Side-chain replacements in a minibinder against a DJ-1/PfpI domain protein

The target was a bacterial DJ-1/PfpI domain-containing protein, and the sequence used may represent just one domain of it. Its binding site consisted of a strand available for backbone pairing, flanked by a largely hydrophobic helix face and several loops.

Target sequence: MNVKLSDGTYLVDGKNVSTFTNEEEAAVGLTDVVPFLPQTALEEHGAKHSGVANLQAHVVVDGRLVTGQNPASAAGVAEAIVEVLGA

Starting binder, 90 residues: VPTPEYFARFIFPVKGQKFDTNLPPVTFILLLEVKDKNGNPVVVTNLFVFEGNSVTVDSYRMPSREIADEVRKEAERFINEFLRKLREIQ

The predicted pose of the binder on its target:
Amino acid sequence: MNVKLSDGTYLVDGKNVSTFTNEEEAAVGLTDVVPFLPQTALEEHGAKHSGVANLQAHVVVDGRLVTGQNPASAAGVAEAIVEVLGA
Amino acid sequence: VPTPEYFARFIFPVKGQKFDTNLPPVTFILLLEVKDKNGNPVVVTNLFVFEGNSVTVDSYRMPSREIADEVRKEAERFINEFLRKLREIQ
């Protein structure tokens, strides 16, 4: 999330990503408790977030950056990384 | 009132696996579910960076240091399964 490239730009800046959505955080009752919301943090660093229904698998690939919305997306993330590396 | 947040960095050597040094590192963000000492599920955000002969995992928003070992185990399990898949497709 706060990872910067060697040129000082954020890794996620301008990238299509997915992470735990603000709606998912609210559904578990933690929106006002956690120190930051992952979706908002990525968007503040310039990322283009997309998401699907709460706790449903969703994987976004942008070049060599692979992100999953939630733990249910883990298998999809693994498959996407294999595609990126094997392409 | 904010919940305490812990950060951890884990580094896993990738023996027998090489990535092309002419390509940029592969980065992914993965949410892992682990259980705390009471059996309650905890969702942790993890940034994986493949770098040379290792994978660096930064784990964010851990509610306590006690779950760090469980997060490490799940991250290592994912890395090992992923590397196994890479070897299979050659």
């Amino acid at each position: 999330m706060n990872v910067k490239l060697s040129d000082g730009t954020y890794l996620v800046d301008g990238k299509n990503v997915s992470t735990f959505t603000n709606e998912e955080e609210a559904a578990v009752g933690l929106t006002d408790v956690v120190p930051f919301l992952p979706q908002t943090a990525l968007e503040e660093h310039g990322a283009k977030h997309s998401g699907v229904a709460n706790l449903q698998a969703h994987v976004v690939v942008d070049g060599r950056l692979v992100t999953g919305q939630n733990p249910a997306s883990a298998a999809g993330v693994a498959e996407a990384i294999v595609e990126v590396l094997g392409a | 009132v904010p919940t305490p947040e812990y950060f951890a960095r884990f580094i896993f050597p990738v023996k027998g696996q090489k990535f092309d040094t002419n390509l940029p590192p592969v980065t992914f963000i993965l949410l892992l579910e682990v259980k705390d000492k009471n059996g309650n599920p905890v969702v942790v955000t993890n940034l994986f960076v493949f770098e040379g002969n290792s994978v660096t995992v930064d784990s964010y928003r851990m509610p306590s240091r006690e779950i760090a070992d469980e997060v490490r185990k799940e991250a290592e399990r994912f890395i090992n399964e992923f590397l196994r898949k890479l070897r299979e497709i050659q």

All structures and binding outcomes described here came from computation, and none was measured.

In the starting model, the binder's second strand paired with the target, with binder Thr27 and Ile29 making backbone hydrogen bonds to target Arg64, Val66 and Gly68. The binder's helix lay against the target helix that carries Ala78, Ile81, Val82 and Leu85, while binder Arg61 formed a salt bridge with target Glu25. Each design below made one replacement in the best design so far.

1. The complex with the binder bearing Glu5Asp was predicted to be tighter than the starting complex. This loop residue lay against target Pro35 before and after, keeping its charge on a shorter side chain. Elsewhere, binder Phe78 gained contact with target Val77 and Ile81, and binder Phe50 with target Leu85, while binder Phe82 lost target Val82 and Leu85. The local contact did not explain the improvement. Asp5 was carried forward.

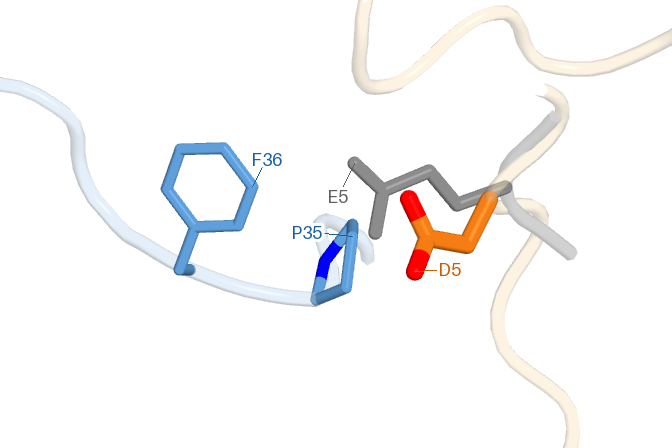
Glu5Asp, with the old side chain in gray, the new one in orange, and target Pro35 and Phe36 in blue. Only one of the repeated predictions is pictured each time, with dashes for its possible hydrogen bonds; the discussion ignores those that don't recur across predictions.

2. In silico, the Phe28Ala variant's affinity improved greatly over the best design so far. From the pairing strand, phenylalanine had touched target Val66, Val77 and Ile81, and alanine still reached Val66 and Ile81. Among other shifts, binder Phe50 moved from target Leu85 to Ile81, and binder Thr3 settled against target Val33. The ring had probably been too bulky for the space between the target's strand and helix, where a methyl group let the partners fit more comfortably. Ala28 was kept.

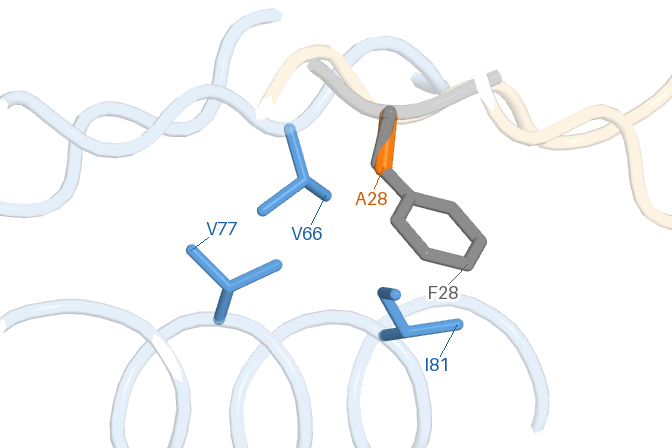
Phe28Ala with target Val66, Val77 and Ile81.

3. With Phe19Met, the binder's predicted affinity ranked alongside that of the best design so far. The loop phenylalanine had rested on target Leu85, whereas methionine found no lasting partner, and binder Thr3 also lost its hold on target Val33. The aromatic contact apparently contributed little. Phe19 stayed.

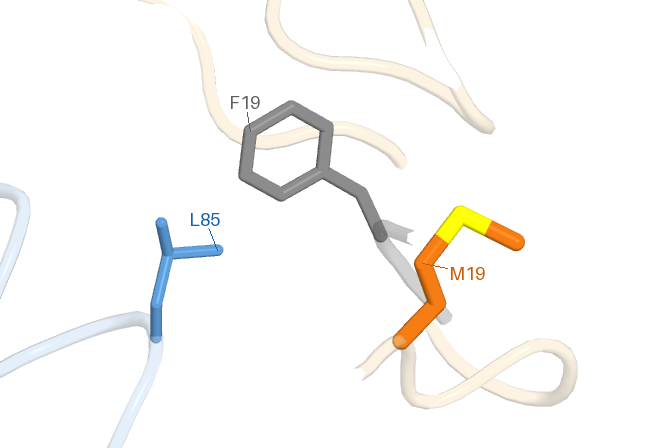
Phe19Met with target Leu85.

4. In the model, Leu31Pro appeared neutral for binding. Leucine, in the second strand, had touched target Thr19, Phe20, Gln69, Asn70 and Pro71, and proline gave up Thr19 and Pro71. Neighboring binder Leu30 picked up target Ser73 and Val77, which may have offset the loss. Proline usually suits strands poorly, so the tolerance was notable, but the replacement was not adopted.

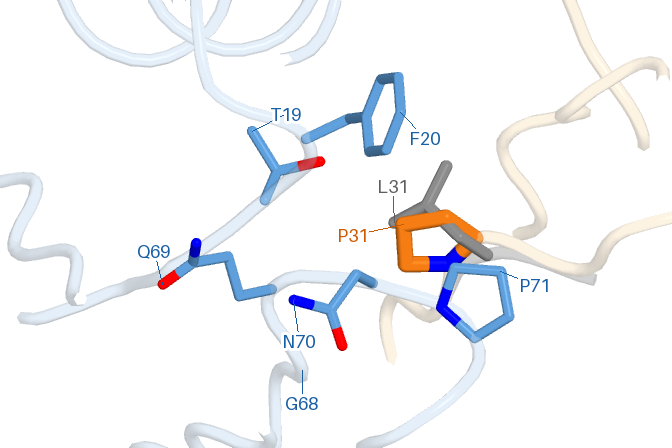
Leu31Pro with target Thr19, Phe20 and Gly68 through Pro71.

5. Against the target, the Leu47Glu form was predicted to perform on a par with the best design so far. Glutamate preserved this third-strand position's contact with target Val3, presumably through its methylene groups, and added a hydrogen bond to the backbone of target Met1. The cost of desolvating a carboxylate may have cancelled that gain, and binder Val26 and Ala28 also lost target Val84 and Val66, respectively. Leu47 remained.

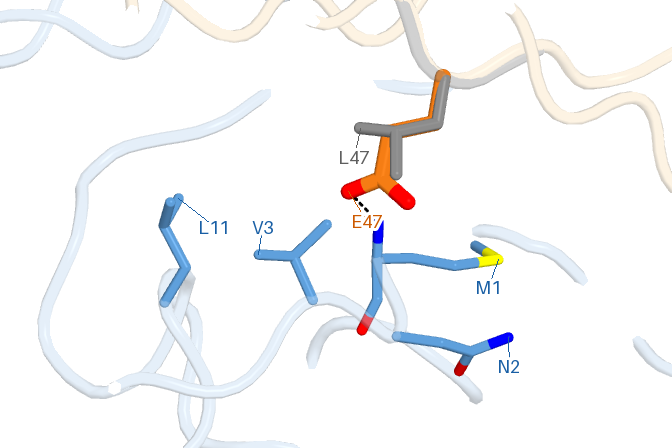
Leu47Glu with target Met1, Asn2, Val3 and Leu11.

6. The modelled complex carrying Leu47Phe was about as tight as with the best design so far. The ring reached target Met1 as well as Val3, which leucine had already touched. Since aliphatic, acidic and aromatic side chains all fared alike, this position seemed to place few demands on chemistry. Leucine was again retained.

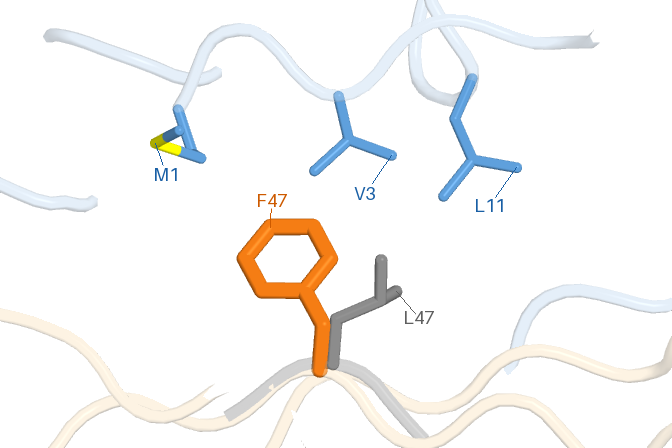
Leu47Phe with target Met1, Val3 and Leu11.

7. The Leu31Phe variant's computed affinity was level with the best design so far. Phenylalanine kept the strand's contacts with target Thr19, Phe20, Asn70 and Pro71, and traded Gln69 for Pro38. This patch, made mostly of target loops, seemed able to accommodate nonpolar side chains of quite different shapes without rewarding extra size. Leu31 stayed.

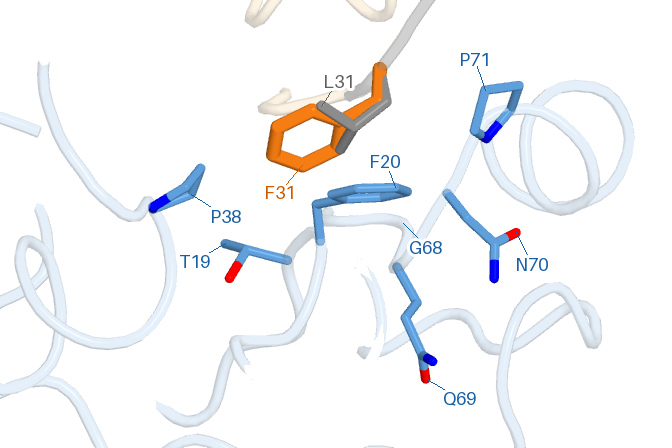
Leu31Phe with target Thr19, Phe20, Pro38 and Gly68 through Pro71.

8. With Val43Leu, the binder was expected to rank beside the best design so far. Both side chains reached from the third strand to target Phe20 and Pro71, so the extra carbon found no new partner. Elsewhere, binder Asp5 gained target Phe36 and binder Leu31 lost target Thr19. The replacement was set aside.

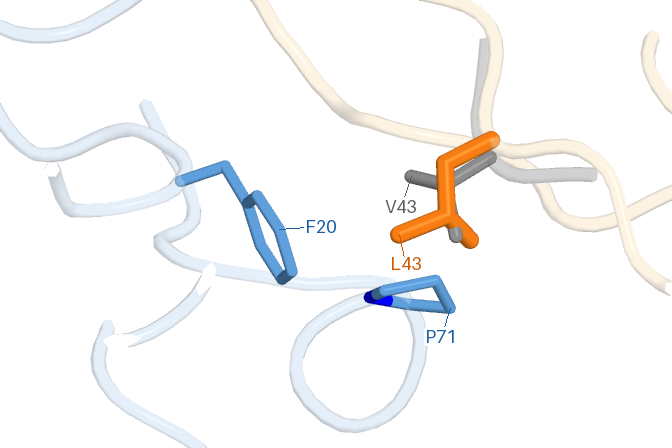
Val43Leu with target Phe20 and Pro71.

9. According to the calculation, Pro2Ile left binding about the same. Proline, in the binder's N-terminal loop, had only grazed target Val33, while isoleucine sat against both Val33 and Pro35. Added hydrophobic contact so near a chain end may count for little because such segments tend to be mobile. Pro2 remained.

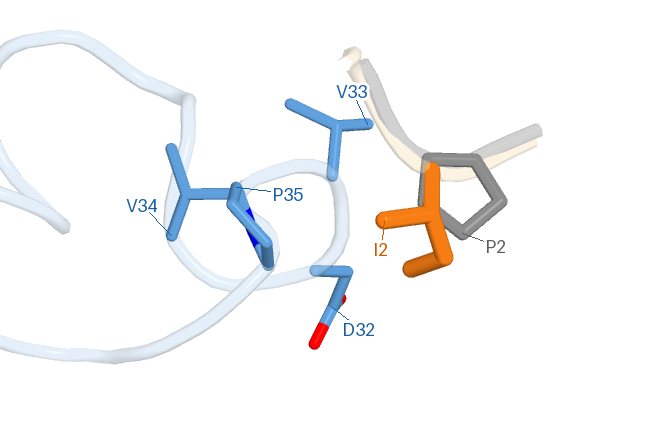
Pro2Ile with target Asp32, Val33, Val34 and Pro35.

10. The Phe78Glu form was predicted to bind the target less well than the best design so far. From the binder's helix, phenylalanine had covered target Ala74, Val77, Ala78 and Ile81, but glutamate merely brushed Ala74. Binder Phe82 also shifted from target Val82 and Leu85 to Ala78. The likely cause was the exchange of a broad nonpolar surface for a charge that this hydrophobic patch could not satisfy. Phe78 was retained.

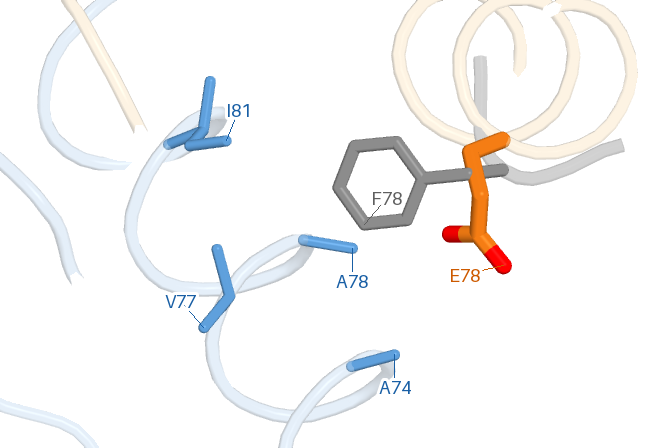
Phe78Glu with target Ala74, Val77, Ala78 and Ile81.

11. The complex with the binder bearing Ala28Arg was predicted to be far looser than with the best design so far. Alanine had fitted against target Val66 and Ile81, but with arginine the binder could not be placed reliably, so there were no new contacts to interpret. A long, charged side chain in a cramped, nonpolar space would plausibly disrupt the strand pairing, consistent with alanine's advantage over phenylalanine. Ala28 stayed.

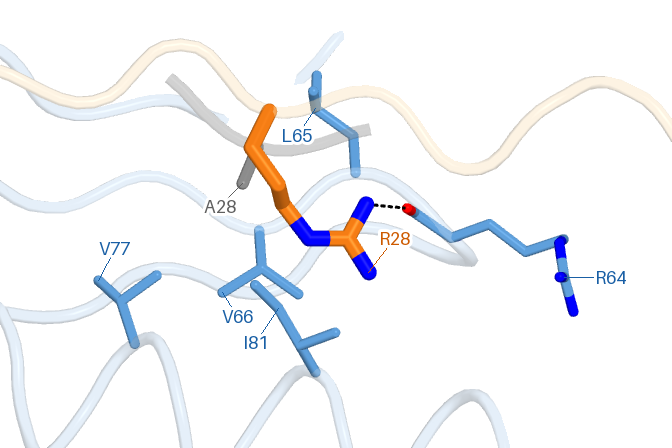
Ala28Arg with target Arg64, Leu65, Val66, Val77 and Ile81.

12. In silico, the Ile29Thr variant's affinity declined relative to the best design so far. Threonine preserved the strand's backbone hydrogen bonds to target Val66 and Gly68 and its contact with Thr67, and even added target Met1. Binder Leu47 meanwhile moved from target Val3 to Met1. These contacts gave no clear explanation, though a smaller, more polar side chain may have filled the space beside the paired strands less well. Ile29 was kept.

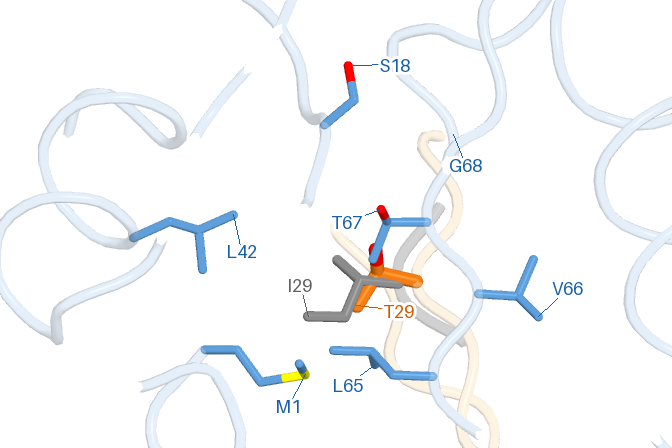
Ile29Thr with target Met1, Ser18, Leu42 and Leu65 through Gly68.

13. With Leu86Phe, the binder ranked level with the best design so far in predicted binding. This helix position kept target Val82 and extended to Leu85, while binder Thr3 lost its backbone hydrogen bond to target Val33. Covering more of this end of the target helix brought no evident net benefit, and Leu86 remained.

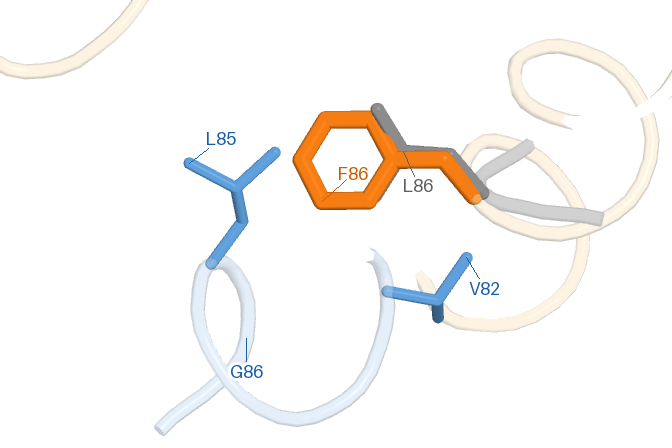
Leu86Phe with target Val82, Leu85 and Gly86.

14. In the model, Ile29Val appeared to compromise binding. Valine made the same backbone hydrogen bonds to target Val66 and Gly68 and still touched Thr67. Binder Thr3 lost its backbone bond to target Val33, but that had also happened in neutral designs, so the contacts did not account for the decline. Valine and threonine both lack isoleucine's terminal methyl group, which suggested that side-chain volume mattered here even when polarity was unchanged. Isoleucine stayed.

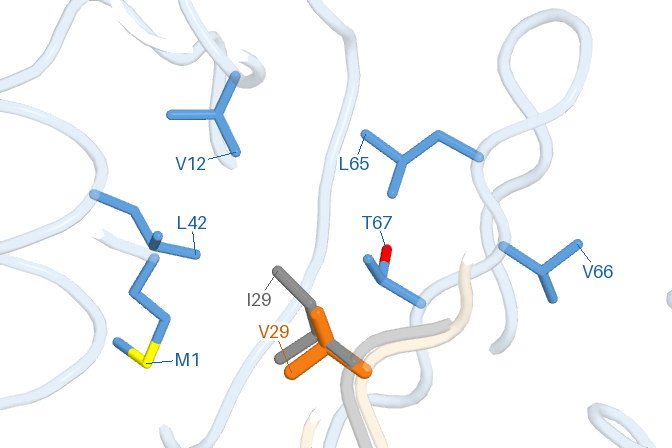
Ile29Val with target Met1, Val12, Leu42 and Leu65 through Thr67.

15. Against the target, the Ile89Tyr form was computed to do about as well as the best design so far. Near the end of the binder's helix, tyrosine maintained the contact with target Val82 and added Gly86. The position probably lay too near the rim of the interface for a larger ring to matter. The replacement was not carried forward.

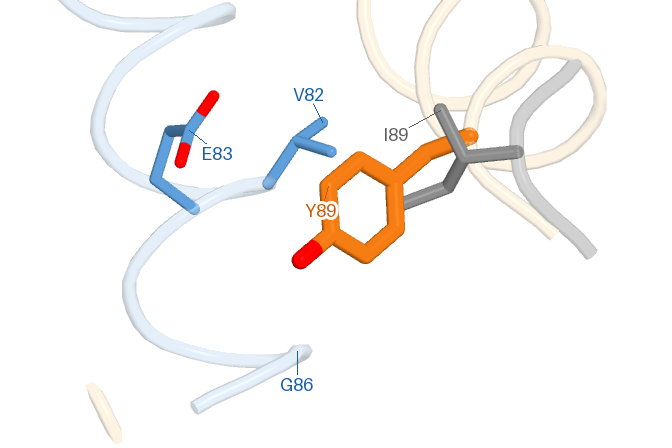
Ile89Tyr with target Val82, Glu83 and Gly86.

16. The complex with the binder bearing Val1Gly was predicted to be tighter than with the best design so far. The N-terminal valine had scarcely reached target Val33, and glycine had no persistent target contact. Binder Leu30 gained target Val77 and binder Thr3 lost its backbone bond to target Val33, but the same shifts had accompanied neutral and unfavorable outcomes. The contacts therefore left the improvement unexplained. Gly1 was carried forward.

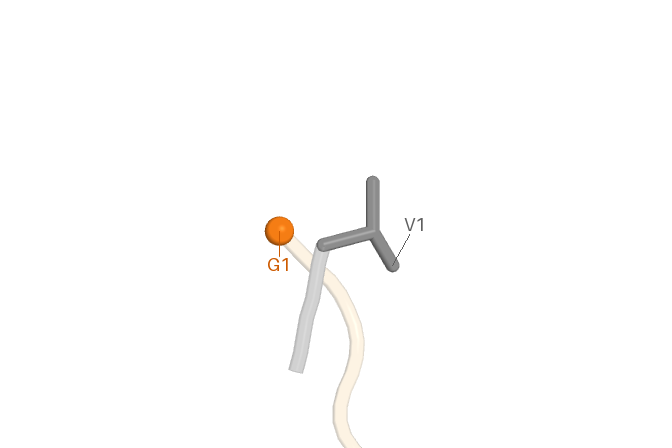
Val1Gly, with no target residue near enough to be drawn.

17. The Phe82Thr variant's computed affinity was on par with the best design so far. From the binder's helix, phenylalanine had spanned target Ile81, Val82 and Leu85, whereas threonine held only Ile81. Binder Leu86, a turn away, took up the contact with target Leu85 and may have compensated. Phe82 was retained.

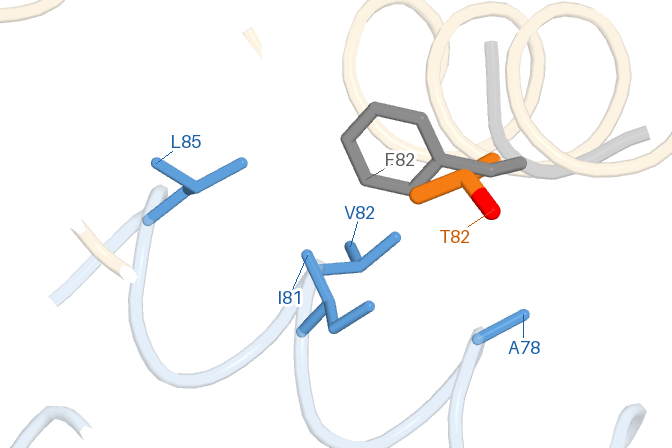
Phe82Thr with target Ala78, Ile81, Val82 and Leu85.

The best design overall was design 16, which combined Val1Gly, Glu5Asp and Phe28Ala. It ranked far above the start in predicted binding, and its interface was modelled with confidence.

Final sequence: GPTPDYFARFIFPVKGQKFDTNLPPVTAILLLEVKDKNGNPVVVTNLFVFEGNSVTVDSYRMPSREIADEVRKEAERFINEFLRKLREIQ

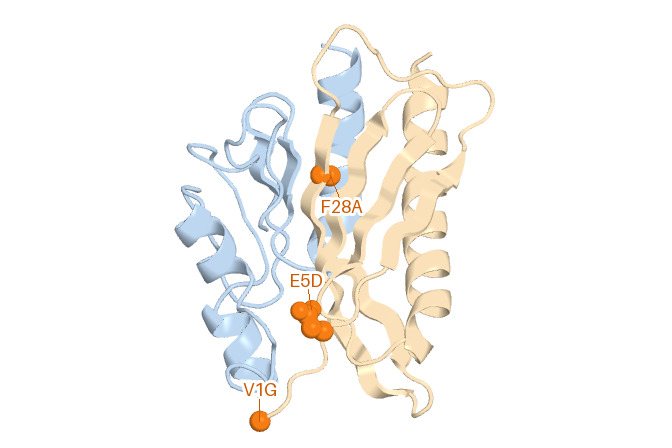
The whole final complex, with the target in pale blue, the binder in pale orange and the side chains that differ from the start as orange spheres.

For this target, the predictions favored a binder strand paired with target Arg64 through Gly68 and carrying closely fitted side chains. Binder position 28 did best with a small, nonpolar alanine facing target Val66 and Ile81, whereas position 29 preferred the full volume of isoleucine. On the binder's helix, position 78 favored a large hydrophobic residue over target Ala74, Val77, Ala78 and Ile81. Glycine at binder position 1 and aspartate at 5 were also preferred, for unclear reasons. The final model included salt bridges from binder Arg61 to target Glu25 and from binder Lys85 to target Glu79, although no replacement tested them.

The predictions argued against bulky side chains at binder position 28, shorter ones at 29 and an acidic one at 78. Binder positions 2, 19, 31, 43, 47, 82, 86 and 89 tolerated the replacements tried, and simply adding contacts there did not improve predicted binding.